Nanobody mutations at the interface with a putative thioesterase

The target is a putative thioesterase from Gammaproteobacteria.

Target sequence: MNLLIRLFWILLSRRKEPQCGAFDTLRVRSRVYPNDLDLNMHVNNGRFLTFADLGRVDWFFRSGAWGVARKKGFIPVIGDVNARFIRQLKAFDRFYVETRLLGWDDKWAFLEHKILDKNDRVAGLIVVRGMFWSKKHGGLKPVDLIKATGNATEQQHLESPALPEWVEKWRETLDSLSATARKEKEIQRSLEDR

Starting nanobody, numbered sequentially rather than by an antibody scheme: QVKLEESGGGLVQAGRSLRLSCAASEHTDDIVFMGWFRQAPGKERESVAVILIDFGITSYADSVKGRFTISRDNAKKTLYLQMNSLKPEDTAVYYCAAITPTYGGDSSWGQGTQVTVSS

In silico complex, binder last:
Amino acid sequence: MNLLIRLFWILLSRRKEPQCGAFDTLRVRSRVYPNDLDLNMHVNNGRFLTFADLGRVDWFFRSGAWGVARKKGFIPVIGDVNARFIRQLKAFDRFYVETRLLGWDDKWAFLEHKILDKNDRVAGLIVVRGMFWSKKHGGLKPVDLIKATGNATEQQHLESPALPEWVEKWRETLDSLSATARKEKEIQRSLEDR
Amino acid sequence: QVKLEESGGGLVQAGRSLRLSCAASEHTDDIVFMGWFRQAPGKERESVAVILIDFGITSYADSVKGRFTISRDNAKKTLYLQMNSLKPEDTAVYYCAAITPTYGGDSSWGQGTQVTVSS
Repeated sequence: MNLLIRLFWILLSRRKEPQCGAFDTLRVRSRVYPNDLDLNMHVNNGRFLTFADLGRVDWFFRSGAWGVARKKGFIPVIGDVNARFIRQLKAFDRFYVETRLLGWDDKWAFLEHKILDKNDRVAGLIVVRGMFWSKKHGGLKPVDLIKATGNATEQQHLESPALPEWVEKWRETLDSLSATARKEKEIQRSLEDR
Repeated sequence: QVKLEESGGGLVQAGRSLRLSCAASEHTDDIVFMGWFRQAPGKERESVAVILIDFGITSYADSVKGRFTISRDNAKKTLYLQMNSLKPEDTAVYYCAAITPTYGGDSSWGQGTQVTVSS
């Protein structure tokens, strides 16, 4: 069963559930299907990122973020992903994706996805940083999105929770990765101009 | 709340084609996802094809891939399912469904349209 069909069923089954708070941990349940497997009959590591997508889109809908961002012409963009693979999942295993907002800075929001087996043991730990973006307005600040969803009132503190220390260190190394990406783009542009 | 009406079902001979339509009315600008589903007698409802409206991205069940095509006419606010090379196994009630980003609504299903494929 491919990703969009799985996602459609998840969203349809949750239509009547109330909007969640921005800091709630959301859980979706899914199952490993044959098309999730590599040649060794184990879940491909890259597929764990696809499983995280199930949780991330569910979070966008249930938090109200998707509805608010779409009305303003914004689309979701993932800038960076950090993943740790801990346990294998096998064909037809049930698993869960737990998604929670870790925090944000002036530009980026950080979401954590835990992929859990049926015994709640962690099979994968994924953190993404992303934003909602539009050509007209650029990136939507995370605090503005949270306000617009009604997940925090103007009477509440709108300060980011402290990010885990390893996430702060990960942020520090992302400049180096950005510089590498710019250098590769410059090399490609130079080759095209020759 | 979105209202959906399917049409275009009927009795067809195996190997032939049929086109289903789903007219959407009320709150149609809020629709993010649409899809076709089917239910054969004594079986669970299953997905056939889905479309993510804003990006035009489609996906199909393996049993219909290459034979069925989902599409949407945004001007007419109508979802289509072109069903080619029909088989007796495609016999079912076909339902249209839609998802909006809001919660607490009733159903976003149509009433269904019967497709019967004879040998």

Every structure and binding outcome here is a prediction from a modeled interface, not a measurement.

Step 1. Ile99Val shortened a CDR3 side chain that lay against the target's Phe8, Leu11, Leu12 and Phe61. The variant scored level with the starting design, which remained the template. Valine reached the same hydrophobic residues, while the binder's Tyr103 lost contact with the target's Phe61 and Arg62. Either branched side chain seemed adequate for this patch.

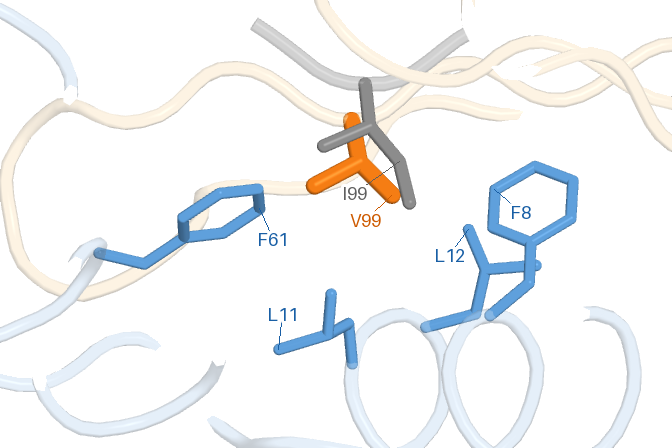
Ile99Val beside the target's Phe8, Leu11, Leu12 and Phe61, with the old side chain in gray, the new one in orange and target residues in blue. Only one of the repeated predictions is pictured each time, with dashes for its possible hydrogen bonds; the text follows the consensus of the predictions, so the two can differ.

Step 2. Ile99Val + Pro101Val + Tyr103Pro altered CDR3, where Ile99 met the same hydrophobic patch, Pro101 rested on the target's Gly67, and Tyr103 lay against its Arg14, Arg15, Phe61 and Arg62. The combination outperformed the template in silico and replaced it. Val99 held the patch, Val101 added the target's Phe61 and Trp66 to the Gly67 contact, and Pro103 settled against Gln19. Since Ile99Val alone had been neutral, the gain probably involved the other mutations, perhaps through wider nonpolar contact and a reshaped loop, but this step did not separate them.

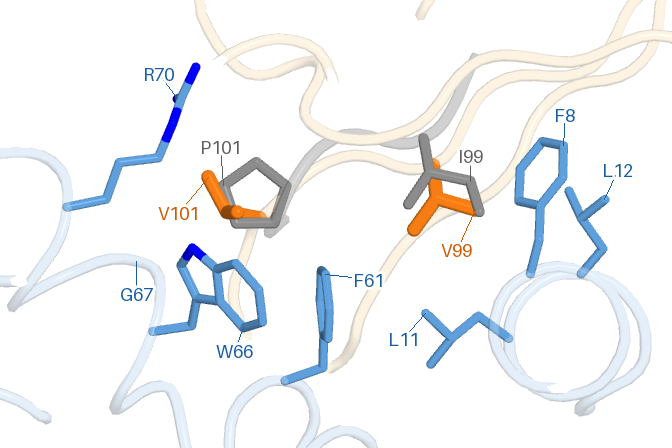
Ile99Val and Pro101Val with the target's Phe8, Leu11, Leu12, Phe61, Trp66, Gly67 and Arg70.

Step 3. In Gly35Asp + Asp54Glu + Gly104Leu, the CDR1 glycine had grazed the target's Phe8, and Asp54 in CDR2 had formed a salt bridge with its Arg70. Gly104 in CDR3 had brushed the target's Arg14, Glu17, Gln19, Phe61 and Arg62. The variant scored far below the template and was discarded. Its binding mode could not be modeled reliably. A charge beside an aromatic ring, a longer acid or bulk in a tight loop could each have been responsible.

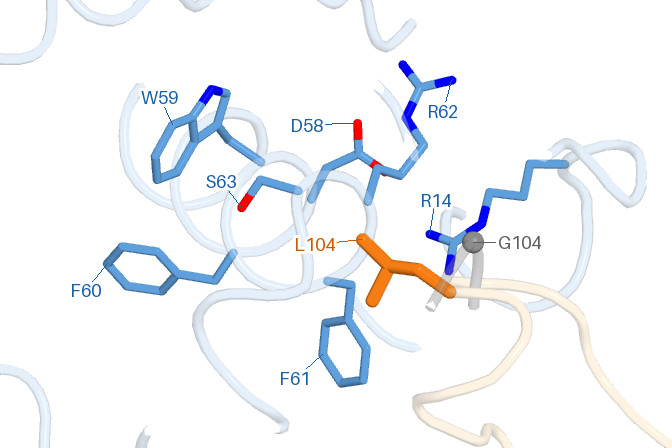
Gly104Leu, laid onto the template's pose, near the target's Arg14 and the stretch from Asp58 to Ser63.

Step 4. Asp29Leu + Ile57Leu + Gly105Gln touched all three CDRs. Asp29 had hydrogen-bonded through its backbone to the target's Arg70, while Ile57 and Gly105 had only skimmed the target's Leu4 and Arg14, respectively. Scoring above the template, this design took its place. Leu29 kept the backbone bond, Leu57 stayed at the margin, and Gln105 made a main-chain hydrogen bond to the backbone of the target's Arg15. The binder's Val32 also traded the target's Phe61 for Trp66. Better backbone pairing was a plausible reason, though no mutation was tested alone.

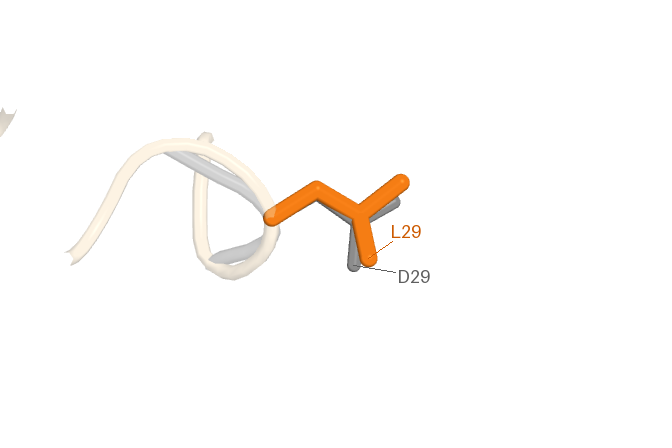
Asp29Leu, with no target residue close enough to be drawn.

Step 5. Thr100Asp put a charge on a CDR3 residue that had only glancing contact with the target's Phe61. It underperformed in silico, and the template stood. Asp100 found no lasting partner. In CDR1, Asp30 gained a salt bridge to the target's Arg70, but Leu29 and Ile31 lost their backbone bonds to that arginine. The mutation may have acted indirectly, by unsettling the neighboring loops.

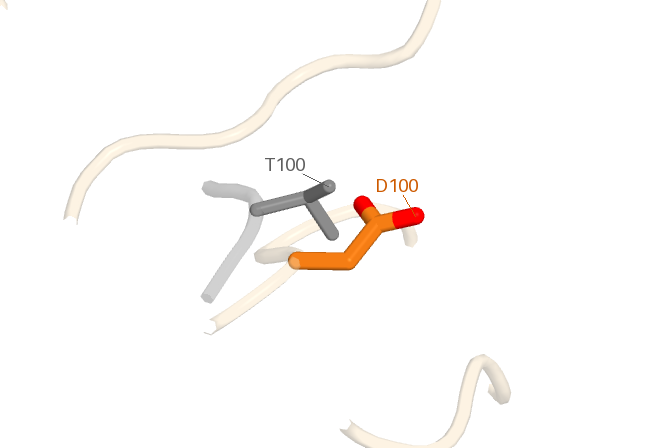
Thr100Asp, with no target residue within drawing range.

Step 6. Asp54Trp exchanged the CDR2 acid that paired with the target's Arg70 for a large aromatic residue. The variant scored below the template and was set aside. Tryptophan lay against the target's Trp66 and Arg70, but the salt bridge was gone, as were the backbone bond from the binder's Ile31 to Arg70 and the contact of its Val101 with Trp66. The added surface apparently did not repay these losses.

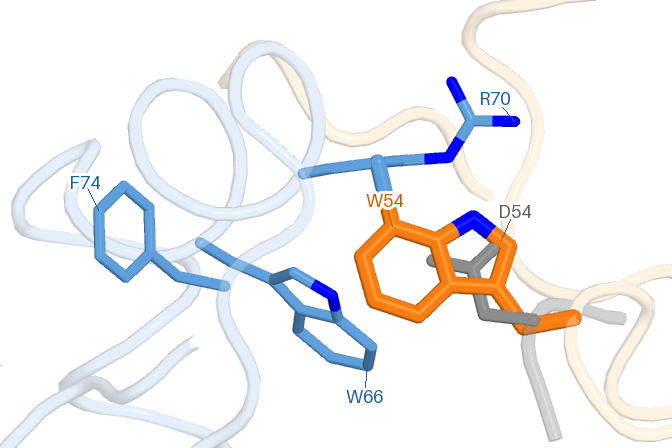
Asp54Trp with the target's Trp66, Arg70 and Phe74.

Step 7. Phe55Gly removed a CDR2 ring that had rested on the target's Ile75. This mutation outperformed the template in silico and was carried forward. Glycine made no steady contact of its own, but the binder's Phe33 now reached the target's Trp66, and Leu57 closed onto Leu4 as Leu52 left it. Less bulk or a more flexible turn may have let the surrounding residues seat better, outweighing a peripheral hydrophobic contact.

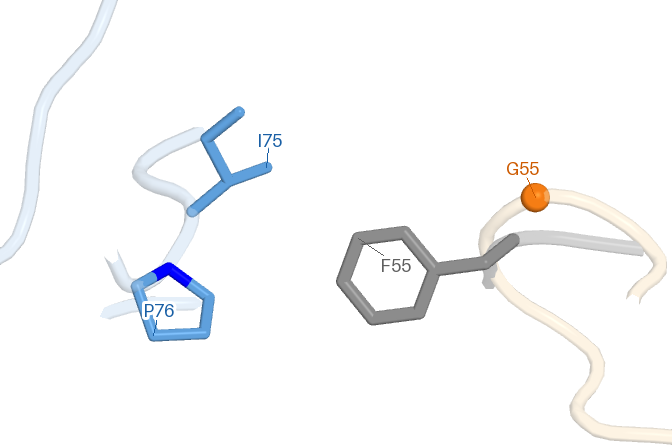
Phe55Gly beside the target's Ile75 and Pro76.

Step 8. Thr100Asp was applied to the new template, in which the threonine still only brushed the target's Phe61. The variant fell far below the template in score and was dropped. Asp100 again had no steady partner, and no other contact changed, so the contacts did not explain the size of the loss. Placing an unpaired charge between the interface residues Val99 and Val101 may have been costly in both backgrounds.

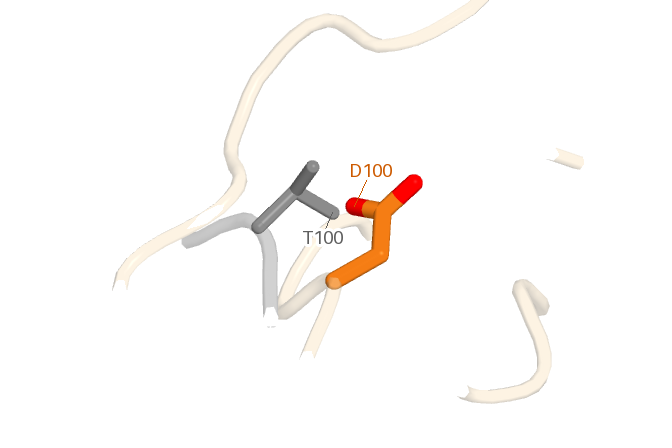
Thr100Asp, with no target residue near enough to appear.

Step 9. Pro103Tyr restored the original CDR3 residue in place of a proline that by now lay against the target's Gln19, Phe61 and Arg62. In silico it underperformed by a wide margin, so proline stayed. Tyrosine contacted the target's Pro18 and Gln19 instead, and the adjacent Gly104 lost its hydrogen bonds to the backbone of the target's Arg15 and Glu17. In this background, the rigid proline probably held the loop in position for that pairing.

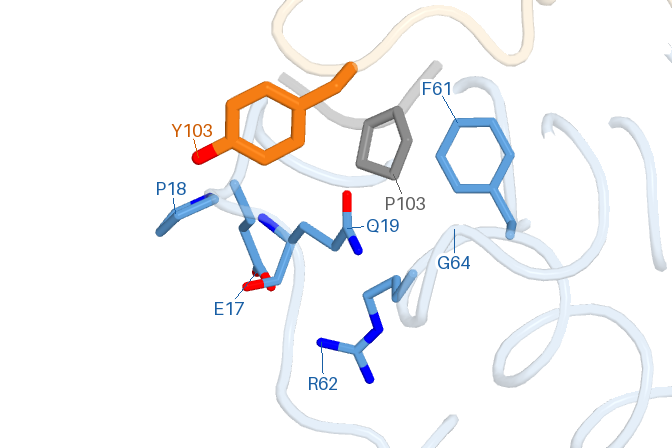
Pro103Tyr among the target's Glu17, Pro18, Gln19, Phe61, Arg62 and Gly64.

Step 10. Val32Ile + Asp54Ser + Gly104Ser changed a CDR1 valine lying on the target's Trp66 and Arg70, the acid paired with Arg70, and the glycine bonded to the backbone of Arg15 and Glu17. The design scored far below the template and was not kept. Ile32 retained only Trp66, Ser54 had no stable contact, and Ser104 merely grazed Arg15. The binder's Phe33 and Leu52 also came away from Trp66. Losing the salt bridge and the backbone bonds together was a likely cause, with the shares unresolved.

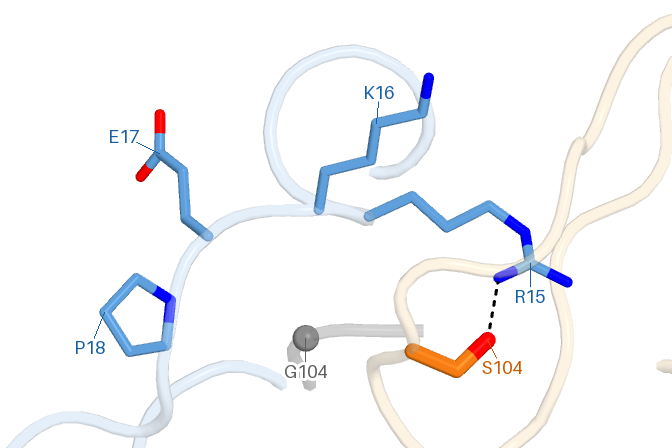
Gly104Ser beside the target's Arg15, Lys16, Glu17 and Pro18.

Step 11. Val32Ile + Thr102Ile + Pro103Tyr enlarged the same valine, a CDR3 threonine at the edge of the target's Phe61, and the proline against its Gln19, Phe61 and Arg62. The template was retained, as the variant greatly underperformed it in silico. Tyr103 kept those partners and added hydrogen bonds to the backbone of the target's Arg14, Glu17 and Pro18, while Ile102 only skimmed Lys71. However, Ile32 and Leu29 lost the target's Arg70, and Phe33 and Leu52 lost its Trp66. The tyrosine's new bonds apparently could not offset the looser fit around that helix.

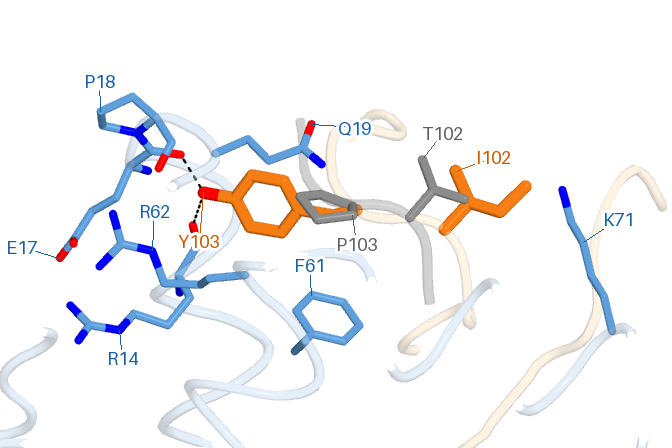
Pro103Tyr and Thr102Ile with the target's Arg14, Glu17, Pro18, Gln19, Phe61, Arg62 and Lys71.

Step 12. Leu29Met + Asp54Ser + Pro103Ala replaced two partners of the target's Arg70, one bonded through its backbone and one through its charge, along with the proline against Gln19, Phe61 and Arg62. The score was far below the template's, and none of the mutations was adopted. Met29 and Ser54 made no persistent contact, and Ala103 only brushed the target's Pro18 and Phe61. The binder's hold on Trp66 and Arg70 loosened elsewhere too. Any of these losses could have contributed.

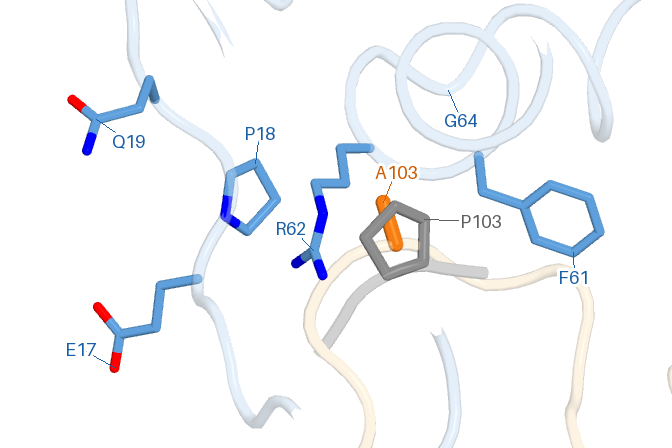
Pro103Ala among the target's Glu17, Pro18, Gln19, Phe61, Arg62 and Gly64.

Step 13. Asp54Asn swapped the carboxylate paired with the target's Arg70 for a neutral amide of similar size. The variant underperformed heavily in silico, leaving the template unchanged. Asparagine made only faint contact with Arg70, and the binder's Leu52 lost the target's Trp66. Because the shape was nearly conserved, this was the clearest sign that the negative charge mattered. Tryptophan's smaller penalty in step 6, on an earlier template, may have reflected partial compensation by its ring.

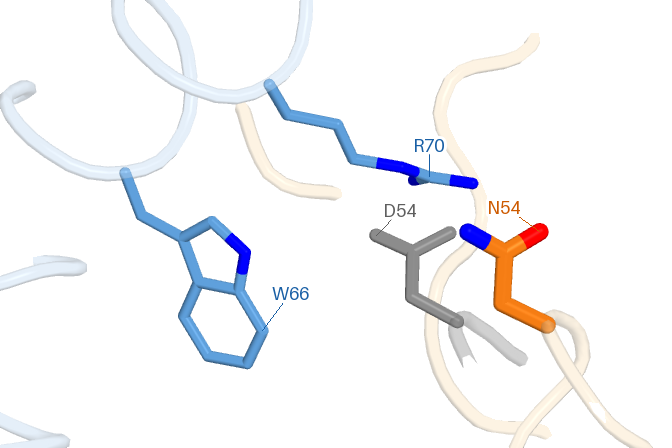
Asp54Asn with the target's Trp66 and Arg70.

Step 14. Asp30His + Val32Gln + Gly35Trp altered CDR1, where Asp30 had grazed the target's Arg70, Val32 had lain on Trp66 and Arg70, and Gly35 had sat close to Phe8. It scored far below the template and was rejected. No dependable model of the complex emerged. Tryptophan may have crowded the space beside Phe8, and step 3 had also enlarged position 35, but neither step isolated that change.

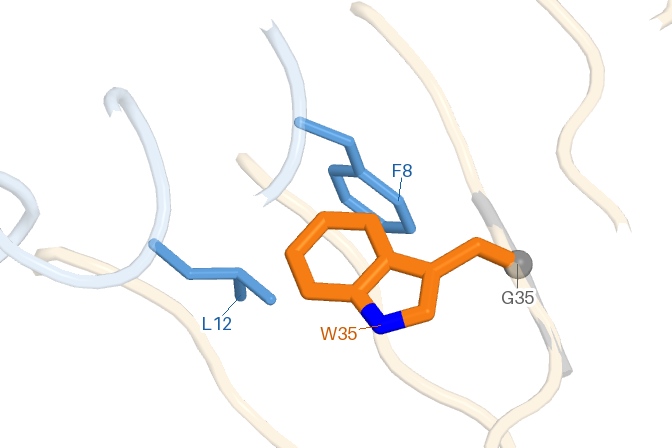
Gly35Trp, laid onto the template's pose, beside the target's Phe8 and Leu12.

Step 15. Ser59Asn changed a CDR2 residue that hydrogen-bonded to the target's Asn2 and also lay against Leu4 and Ile5. The variant scored on a par with the template, which was kept. Asparagine preserved the contacts with Leu4 and Ile5 but lost Asn2, suggesting that this hydrogen bond contributed little.

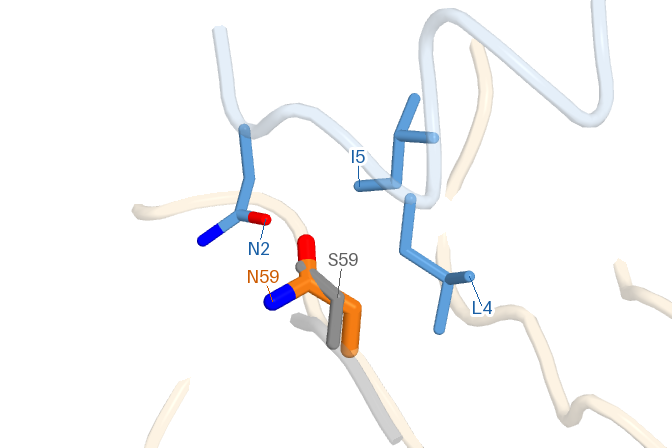
Ser59Asn with the target's Asn2, Leu4 and Ile5.

The best design was the template from step 7, carrying Asp29Leu + Phe55Gly + Ile57Leu + Ile99Val + Pro101Val + Tyr103Pro + Gly105Gln. It far outperformed the starting nanobody in silico, and its interface was modeled with confidence.

Final sequence: QVKLEESGGGLVQAGRSLRLSCAASEHTLDIVFMGWFRQAPGKERESVAVILIDGGLTSYADSVKGRFTISRDNAKKTLYLQMNSLKPEDTAVYYCAAVTVTPGQDSSWGQGTQVTVSS

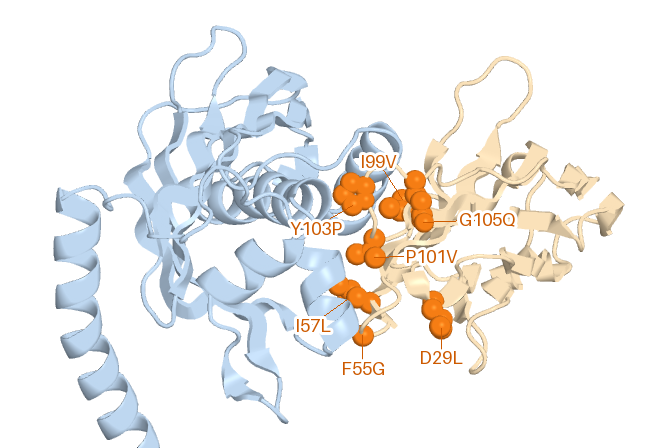
The final complex, with the target in pale blue, the binder in pale orange and the side chains that differ from the start as orange spheres.

The predictions favored a binder that engaged three regions of the target. The hydrophobic helix face from Leu4 to Leu12 was covered by the binder's Phe33, Phe37, Val50, Leu57, Ala97, Val99 and Trp109. Valine and isoleucine served equally at position 99, as did serine and asparagine at nearby position 59.

Around the target's Trp66 and Arg70, the models favored nonpolar contacts from Val32, Phe33, Leu52 and Val101, backbone hydrogen bonds from positions 29 and 31, and above all a negatively charged aspartate at 54. Glycine was preferred to phenylalanine at 55. Along the target's Arg15 to Gln19, they favored proline at 103, followed by Gly104 and Gln105 pairing with the target's backbone and Asp106 forming salt bridges to its Arg15 and Lys16.

The predictions argued against removing the charge at binder position 54, introducing aspartate at 100, or returning to tyrosine at 103. Enlarging Val32, Gly35 or Gly104 also looked unfavorable, although that evidence came only from combined mutations.